User: The target is a PIN domain nuclease from Cyanophyceae: MKLLLDTHIFLWFISGNERLSEKYRQEISNLDNEVFVSVISIWECTIKYQLGKLPFPESPEIYLPKQRKRHSFDSLTIDENTIAQLIKLPSLHRDPFDRLLMCQALENDLVMVTEDKAVLAYSMVNFLS

The starting minibinder is: SIREEVKEILQYLYNKLKGEFPEVGEAVLNLKNNVDGMTAEDADNEVKKIGKLALEKGVKDTDVYGKLHQIRKLLAVEMAQ

Predicted structure:
Amino acid sequence: MKLLLDTHIFLWFISGNERLSEKYRQEISNLDNEVFVSVISIWECTIKYQLGKLPFPESPEIYLPKQRKRHSFDSLTIDENTIAQLIKLPSLHRDPFDRLLMCQALENDLVMVTEDKAVLAYSMVNFLS
Amino acid sequence: SIREEVKEILQYLYNKLKGEFPEVGEAVLNLKNNVDGMTAEDADNEVKKIGKLALEKGVKDTDVYGKLHQIRKLLAVEMAQ
Repeated sequence: MKLLLDTHIFLWFISGNERLSEKYRQEISNLDNEVFVSVISIWECTIKYQLGKLPFPESPEIYLPKQRKRHSFDSLTIDENTIAQLIKLPSLHRDPFDRLLMCQALENDLVMVTEDKAVLAYSMVNFLS
Repeated sequence: SIREEVKEILQYLYNKLKGEFPEVGEAVLNLKNNVDGMTAEDADNEVKKIGKLALEKGVKDTDVYGKLHQIRKLLAVEMAQ
């Protein structure tokens, strides 16, 4: 499978946080799966760090790409084709980071890994069950 | 070289795994000792088997799986040549 981690799933995985379910940990660790982390997640983390709401061992623009590479996760960039996917998404969920992640999942036929119930309600997106 | 880098990663993994996960550690060491005589495709298949064994034995250290995947990326470069 080709997996796209949401921001919390990525952070929980790299820190060994017990909030990450064993099922998700095993699927993310499975070498048969390709795992992607979006530049949108790095942006979200950088904003929260600058606001003092999310600590990291070093500055997130250095720390998070380093952690992504350490775990052999691929980086997923954004372009105009990504933004074009927004027309497929109902306006029920307003978080712009989550909406752009769903756009990337649609654009690239990725399976999203998330525990956010509002995101999981999007029937056009494929989710790791 | 690619093969020397692969063996360095396998040595690191062996040292990390040999205590708590001796079956996984032994599989890693066997691959390290034989990898020079293997095709990249055969070595990649052995890495996938080690990954499955690590999951079956309950290895939770995410660095282990990151390193195994790094080996697969290195071997893929060699297969593309």

Where do they meet?

Expert: The binder's helix 4, with help from helix 3 and the loop between them, lies against two stretches of the target, roughly Arg25 to Leu31 and Arg70 to Asp74, and also reaches its Phe13. All structures and binding changes here are computed, and none is confirmed by measurement. Each mutant is compared with the parent, meaning the best design so far.

User: The binder's Thr62, in helix 4, rests on the target's Phe13 and hydrogen-bonds to its His71. Does T62E make the binder stickier?

Expert: No, it is predicted to be about equally sticky, so Thr62 stays. Glutamate keeps the Phe13 contact and gives up the His71 bond, but forms a salt bridge with the target's Arg25 and a hydrogen bond to its Ser29. The gains and loss probably offset each other.

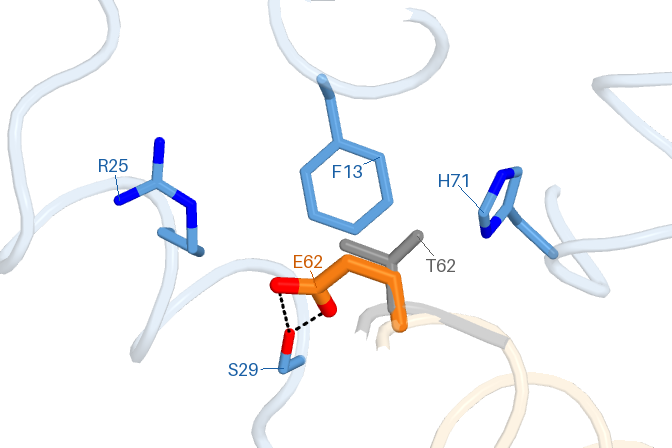
T62E near the target's Phe13, Arg25, Ser29 and His71, with the old side chain gray, the new one orange and target residues blue. Only one of the repeated predictions is pictured each time, with dashes for its possible hydrogen bonds; the text follows the consensus of the predictions, so the two can differ.

User: Gly51, in the binder's helix 3, only grazes the target's Leu31. What is your verdict on G51I?

Expert: Very unfavourable: predicted binding falls sharply, and Gly51 stays. The mutant has no reliable docked arrangement, so its contacts are unknown. A bulky, branched side chain may simply not fit where glycine sits.

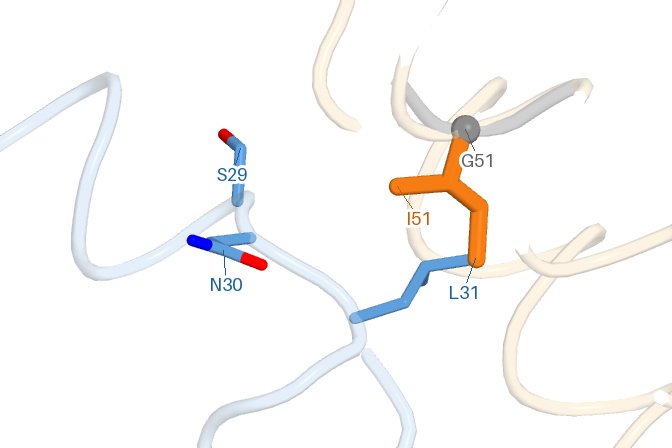
G51I laid onto the parent's pose, beside the target's Ser29, Asn30 and Leu31.

User: The binder's Lys48, also in helix 3, brushes the target's Leu31 and Asp32. Does K48V make a better or a worse binder?

Expert: Neither; predicted binding stays comparable, and the parent is unchanged. Valine makes the same marginal contacts, which suggests that the lysine's charge contributes little and that valine is too short to add useful packing.

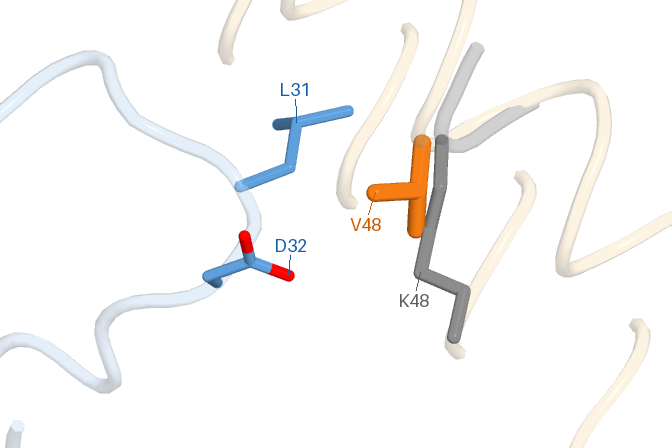
K48V beside the target's Leu31 and Asp32.

User: Lys60, in the binder's loop before helix 4, leans against the target's Arg25. Before I order K60E, does it hurt binding?

Expert: Yes, binding is expected to suffer, so Lys60 stays. Glutamate might seem a natural partner for Arg25, but it ends up near the target's Glu22. Repulsion between the two acids is the likely cost.

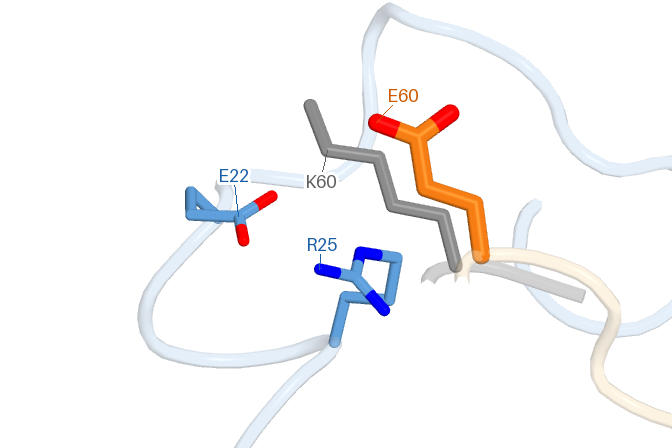
K60E with the target's Glu22 and Arg25.

User: Back to the binder's Lys48 and its faint contact with the target's Leu31 and Asp32. Does K48D bind better or worse than the parent?

Expert: Worse, by prediction, and it is dropped. Aspartate puts a negative charge close to the target's Asp32. Since uncharged valine is tolerated, repulsion is a likelier cause than loss of the lysine.

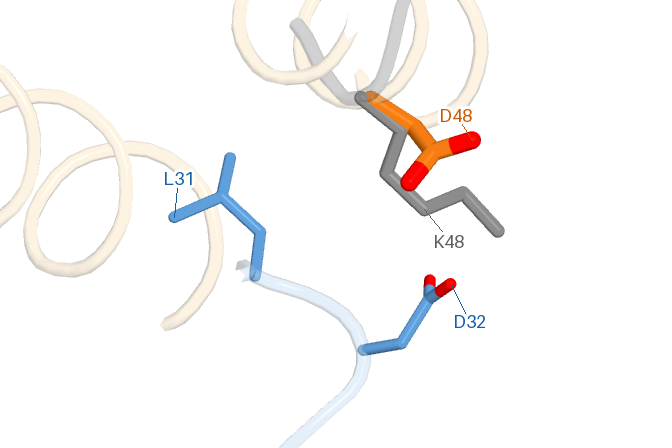
K48D beside the target's Leu31 and Asp32.

User: With the binder's Lys48 still just skimming the target's Leu31 and Asp32, should I expect K48L to leave binding intact or change it?

Expert: Expect a change for the better; this mutant becomes the parent. Leucine packs against the target's Leu31. It reaches farther than valine and lacks aspartate's charge, so it plausibly buries more of that greasy side chain. The gain comes even though the binder's Lys60 now sits near the like-charged Arg25 of the target.

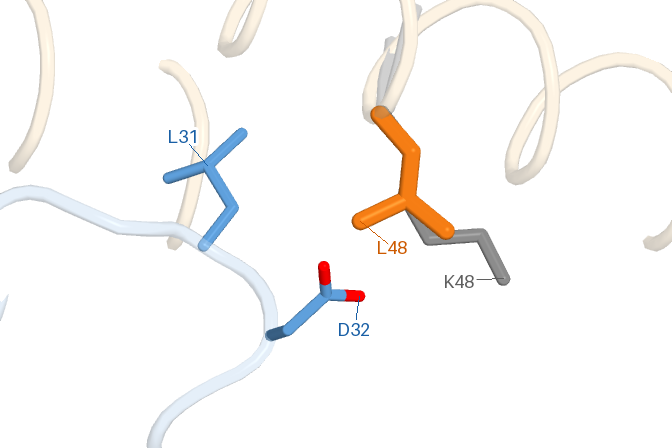
K48L beside the target's Leu31 and Asp32.

User: Lys73, in the binder's helix 4, hydrogen-bonds to the backbone of the target's Ser72 and forms a salt bridge with its Asp74. Does K73P make the binder stickier?

Expert: No, it is predicted to be far less sticky, and Lys73 stays. No dependable pose emerges. Proline cannot make either of lysine's polar interactions, and it lacks the backbone NH that a helix relies on, so it may also distort helix 4.

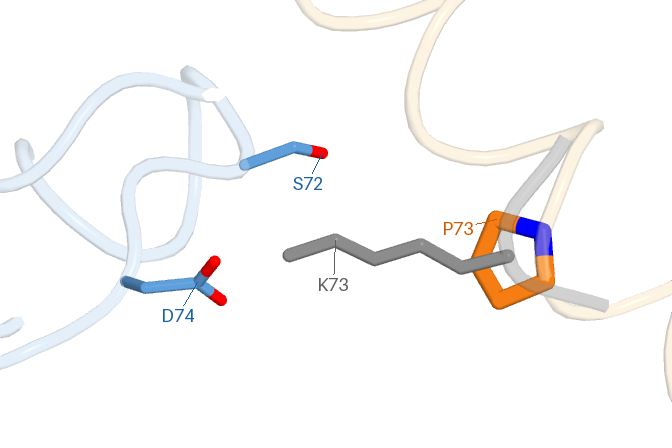
K73P with the target's Ser72 and Asp74.

User: In this parent, the binder's His69, in helix 4, lies against the target's Ser72. How would you judge H69R?

Expert: Very favourable: predicted binding rises greatly, and this is the new parent. Arginine packs against the target's Leu31 and Ser72 and hydrogen-bonds to the backbone of its Ile28, Asn30 and Asn33. Its length and hydrogen-donating tip probably let it reach carbonyl oxygens that histidine cannot. Elsewhere, the binder's Lys73 settles against the target's Ser72, while the binder's Asp63 loses its packing against the target's Arg70 but keeps their salt bridge.

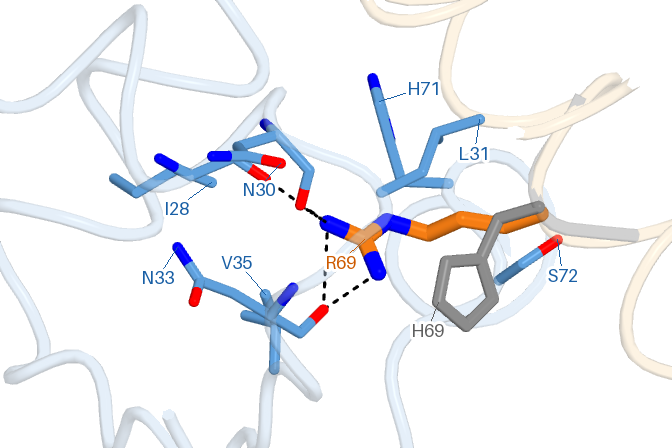
H69R among the target's Ile28, Asn30, Leu31, Asn33 and Ser72.

User: So the binder's Arg69 now bonds to the target's backbone and touches its Leu31 and Ser72. Is the R69Y mutant a better or a worse binder?

Expert: A much worse one in the predictions, so Arg69 stays. Tyrosine still touches both residues, but the backbone hydrogen bonds vanish, and the binder's Lys73 no longer packs against the target's Ser72. Filling the space is apparently not enough without arginine's bonds.

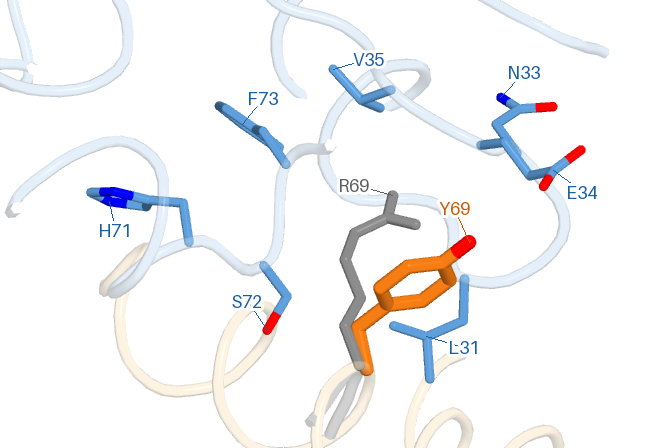
R69Y near the target's Leu31, Asn33, Val35 and Ser72.

User: The binder's Lys73 rests on the target's Ser72, bonds to its backbone and pairs with the target's Asp74. Would K73L hurt binding?

Expert: Yes, predicted binding suffers, and the lysine is kept. Leucine makes only glancing contact with Ser72 and loses both polar interactions. Because leucine suits helices well, the loss probably reflects the missing charged tip.

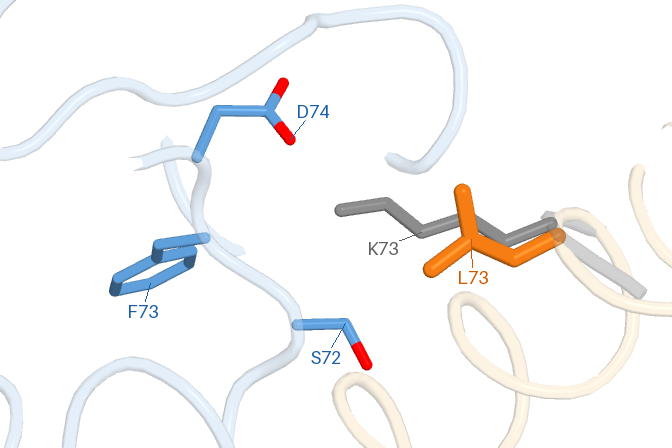
K73L beside the target's Ser72, Phe73 and Asp74.

User: Gly66, in the binder's helix 4, hydrogen-bonds through its backbone to the target's Ser72. Tell me whether G66S binds better or worse than the parent.

Expert: Far worse, as modelled, so Gly66 stays. Serine keeps that bond and presses on the target's His71, but neighbouring links disappear: the binder's Thr62, Asp63 and Gln70 lose their polar bonds to the target's His71, Arg70 and Ser72, respectively. Even a small side chain seems to wedge the helix away from the surface.

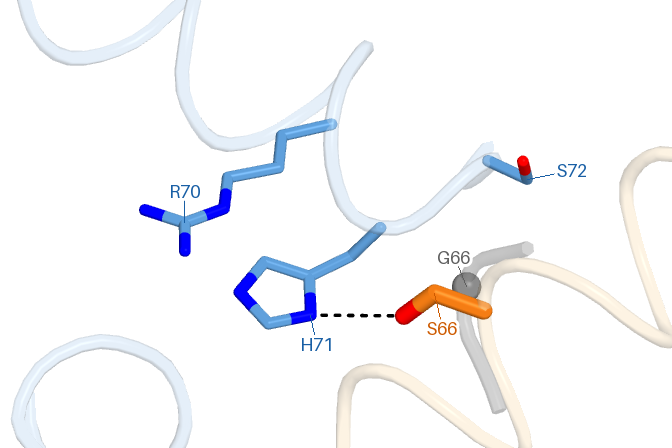
G66S against the target's Arg70, His71 and Ser72.

User: Ile9, in the binder's helix 1, has no lasting contact with the target. Should I expect I9V to change binding?

Expert: Expect it to stay intact; the parent keeps Ile9. Valine makes no consistent contact either, and trimming a methyl group away from the interface presumably matters little.

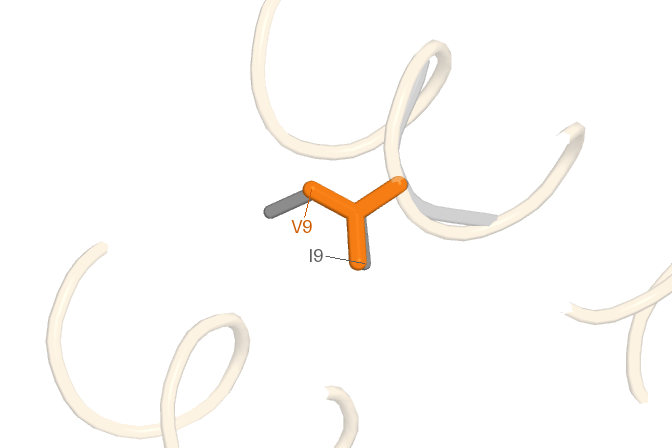
I9V, with no target residue close enough to be drawn.

User: The binder's Tyr65, in helix 4, sits on the target's Ser29. Does Y65I make the binder stickier?

Expert: No, predicted binding is much weaker, and Tyr65 stays. Isoleucine still touches Ser29, but the binder's Leu55 shifts from the target's Gln26 and Asn30 onto Ser29, and the binder's Arg69 loses its bond to the Asn30 backbone. Swapping a broad ring for a smaller, branched group appears to unsettle the surrounding fit.

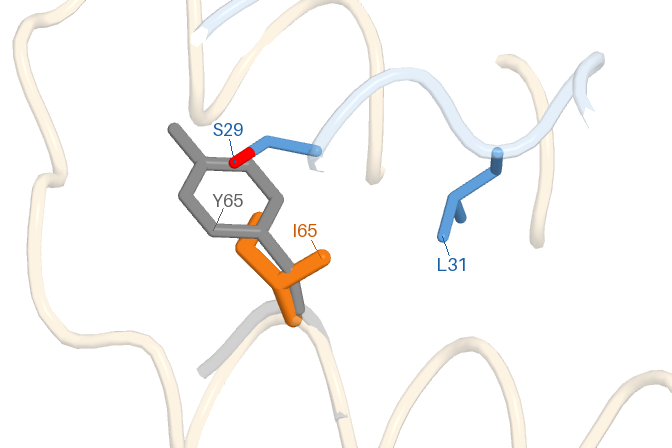
Y65I near the target's Ser29 and Leu31.

User: Starting again from the binder's Tyr65 on the target's Ser29, what is the verdict on Y65F?

Expert: Neutral; predicted binding is flat, and the parent stands. Phenylalanine rests on Ser29 just as tyrosine does. Taken with the isoleucine result, this suggests that the ring matters and the hydroxyl is dispensable.

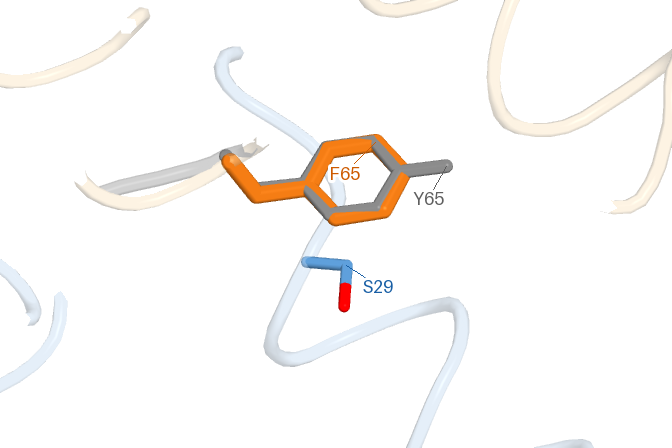
Y65F beside the target's Ser29.

User: Gln70, in the binder's helix 4, makes a backbone hydrogen bond to the target's Ser72. Does Q70H give a better or a worse binder?

Expert: Neither; it is computed to be comparable, so Gln70 stays. Histidine preserves the bond, which uses the binder's main chain and so probably depends little on the side chain.

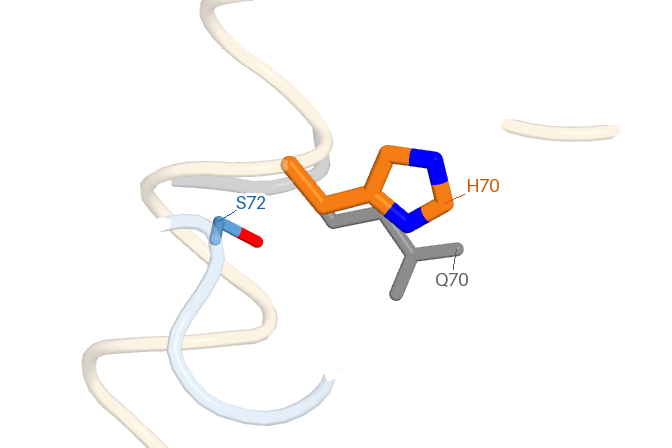
Q70H beside the target's Ser72.

User: Glu5, in the binder's helix 1, makes no regular contact with the target. Before I order E5D, does it hurt binding?

Expert: No, it is predicted to be essentially neutral, and Glu5 stays. Aspartate keeps the charge and likewise stays clear of the target, so the interface probably feels no difference.

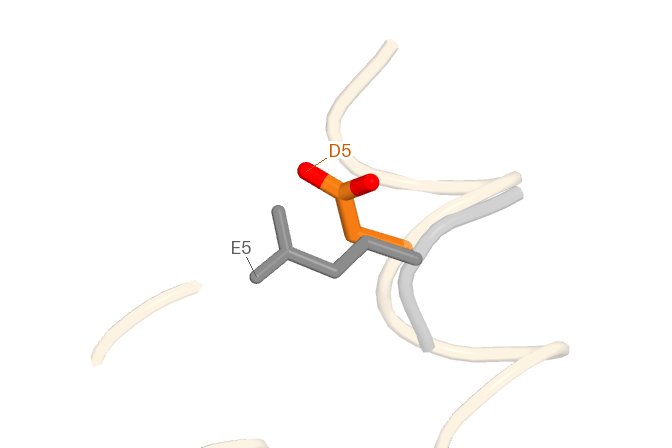
E5D, with no target residue near enough to be shown.

User: Which design is best overall?

Expert: The one carrying K48L+H69R: SIREEVKEILQYLYNKLKGEFPEVGEAVLNLKNNVDGMTAEDADNEVLKIGKLALEKGVKDTDVYGKLRQIRKLLAVEMAQ

It is predicted to bind far better than the starting design, with a confidently modelled interface in which the binder's Lys60 forms a salt bridge with the target's Glu22.

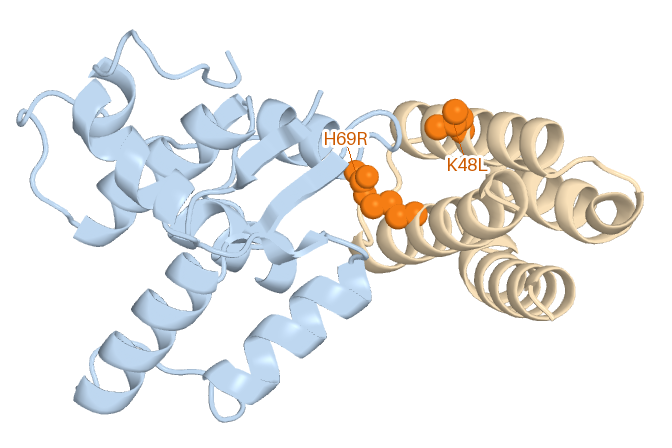
The whole final complex, with the target pale blue, the binder pale orange and the side chains that differ from the start as orange spheres.

User: What does this target want from a binder?

Expert: The predictions favour an interface carried mainly by helix 4, with Arg69 donating hydrogen bonds to the target's backbone at Ile28, Asn30 and Asn33. They favour leucine at binder position 48, joining the binder's Leu68, Arg69 and Arg72 around the target's Leu31. Position 65 wants an aromatic ring over the target's Ser29, and position 73 a lysine reaching the target's Ser72 and Asp74. Glycine is preferred at 51 and 66, where space seems tight. Binder positions 5, 9, 62 and 70 tolerate the replacements tried, without gain.

The predictions argue against acids at binder positions 48 and 60, near the target's Asp32 and Glu22, and against added bulk at either glycine. They also disfavour isoleucine at 65, histidine or tyrosine at 69, and leucine or especially proline at 73.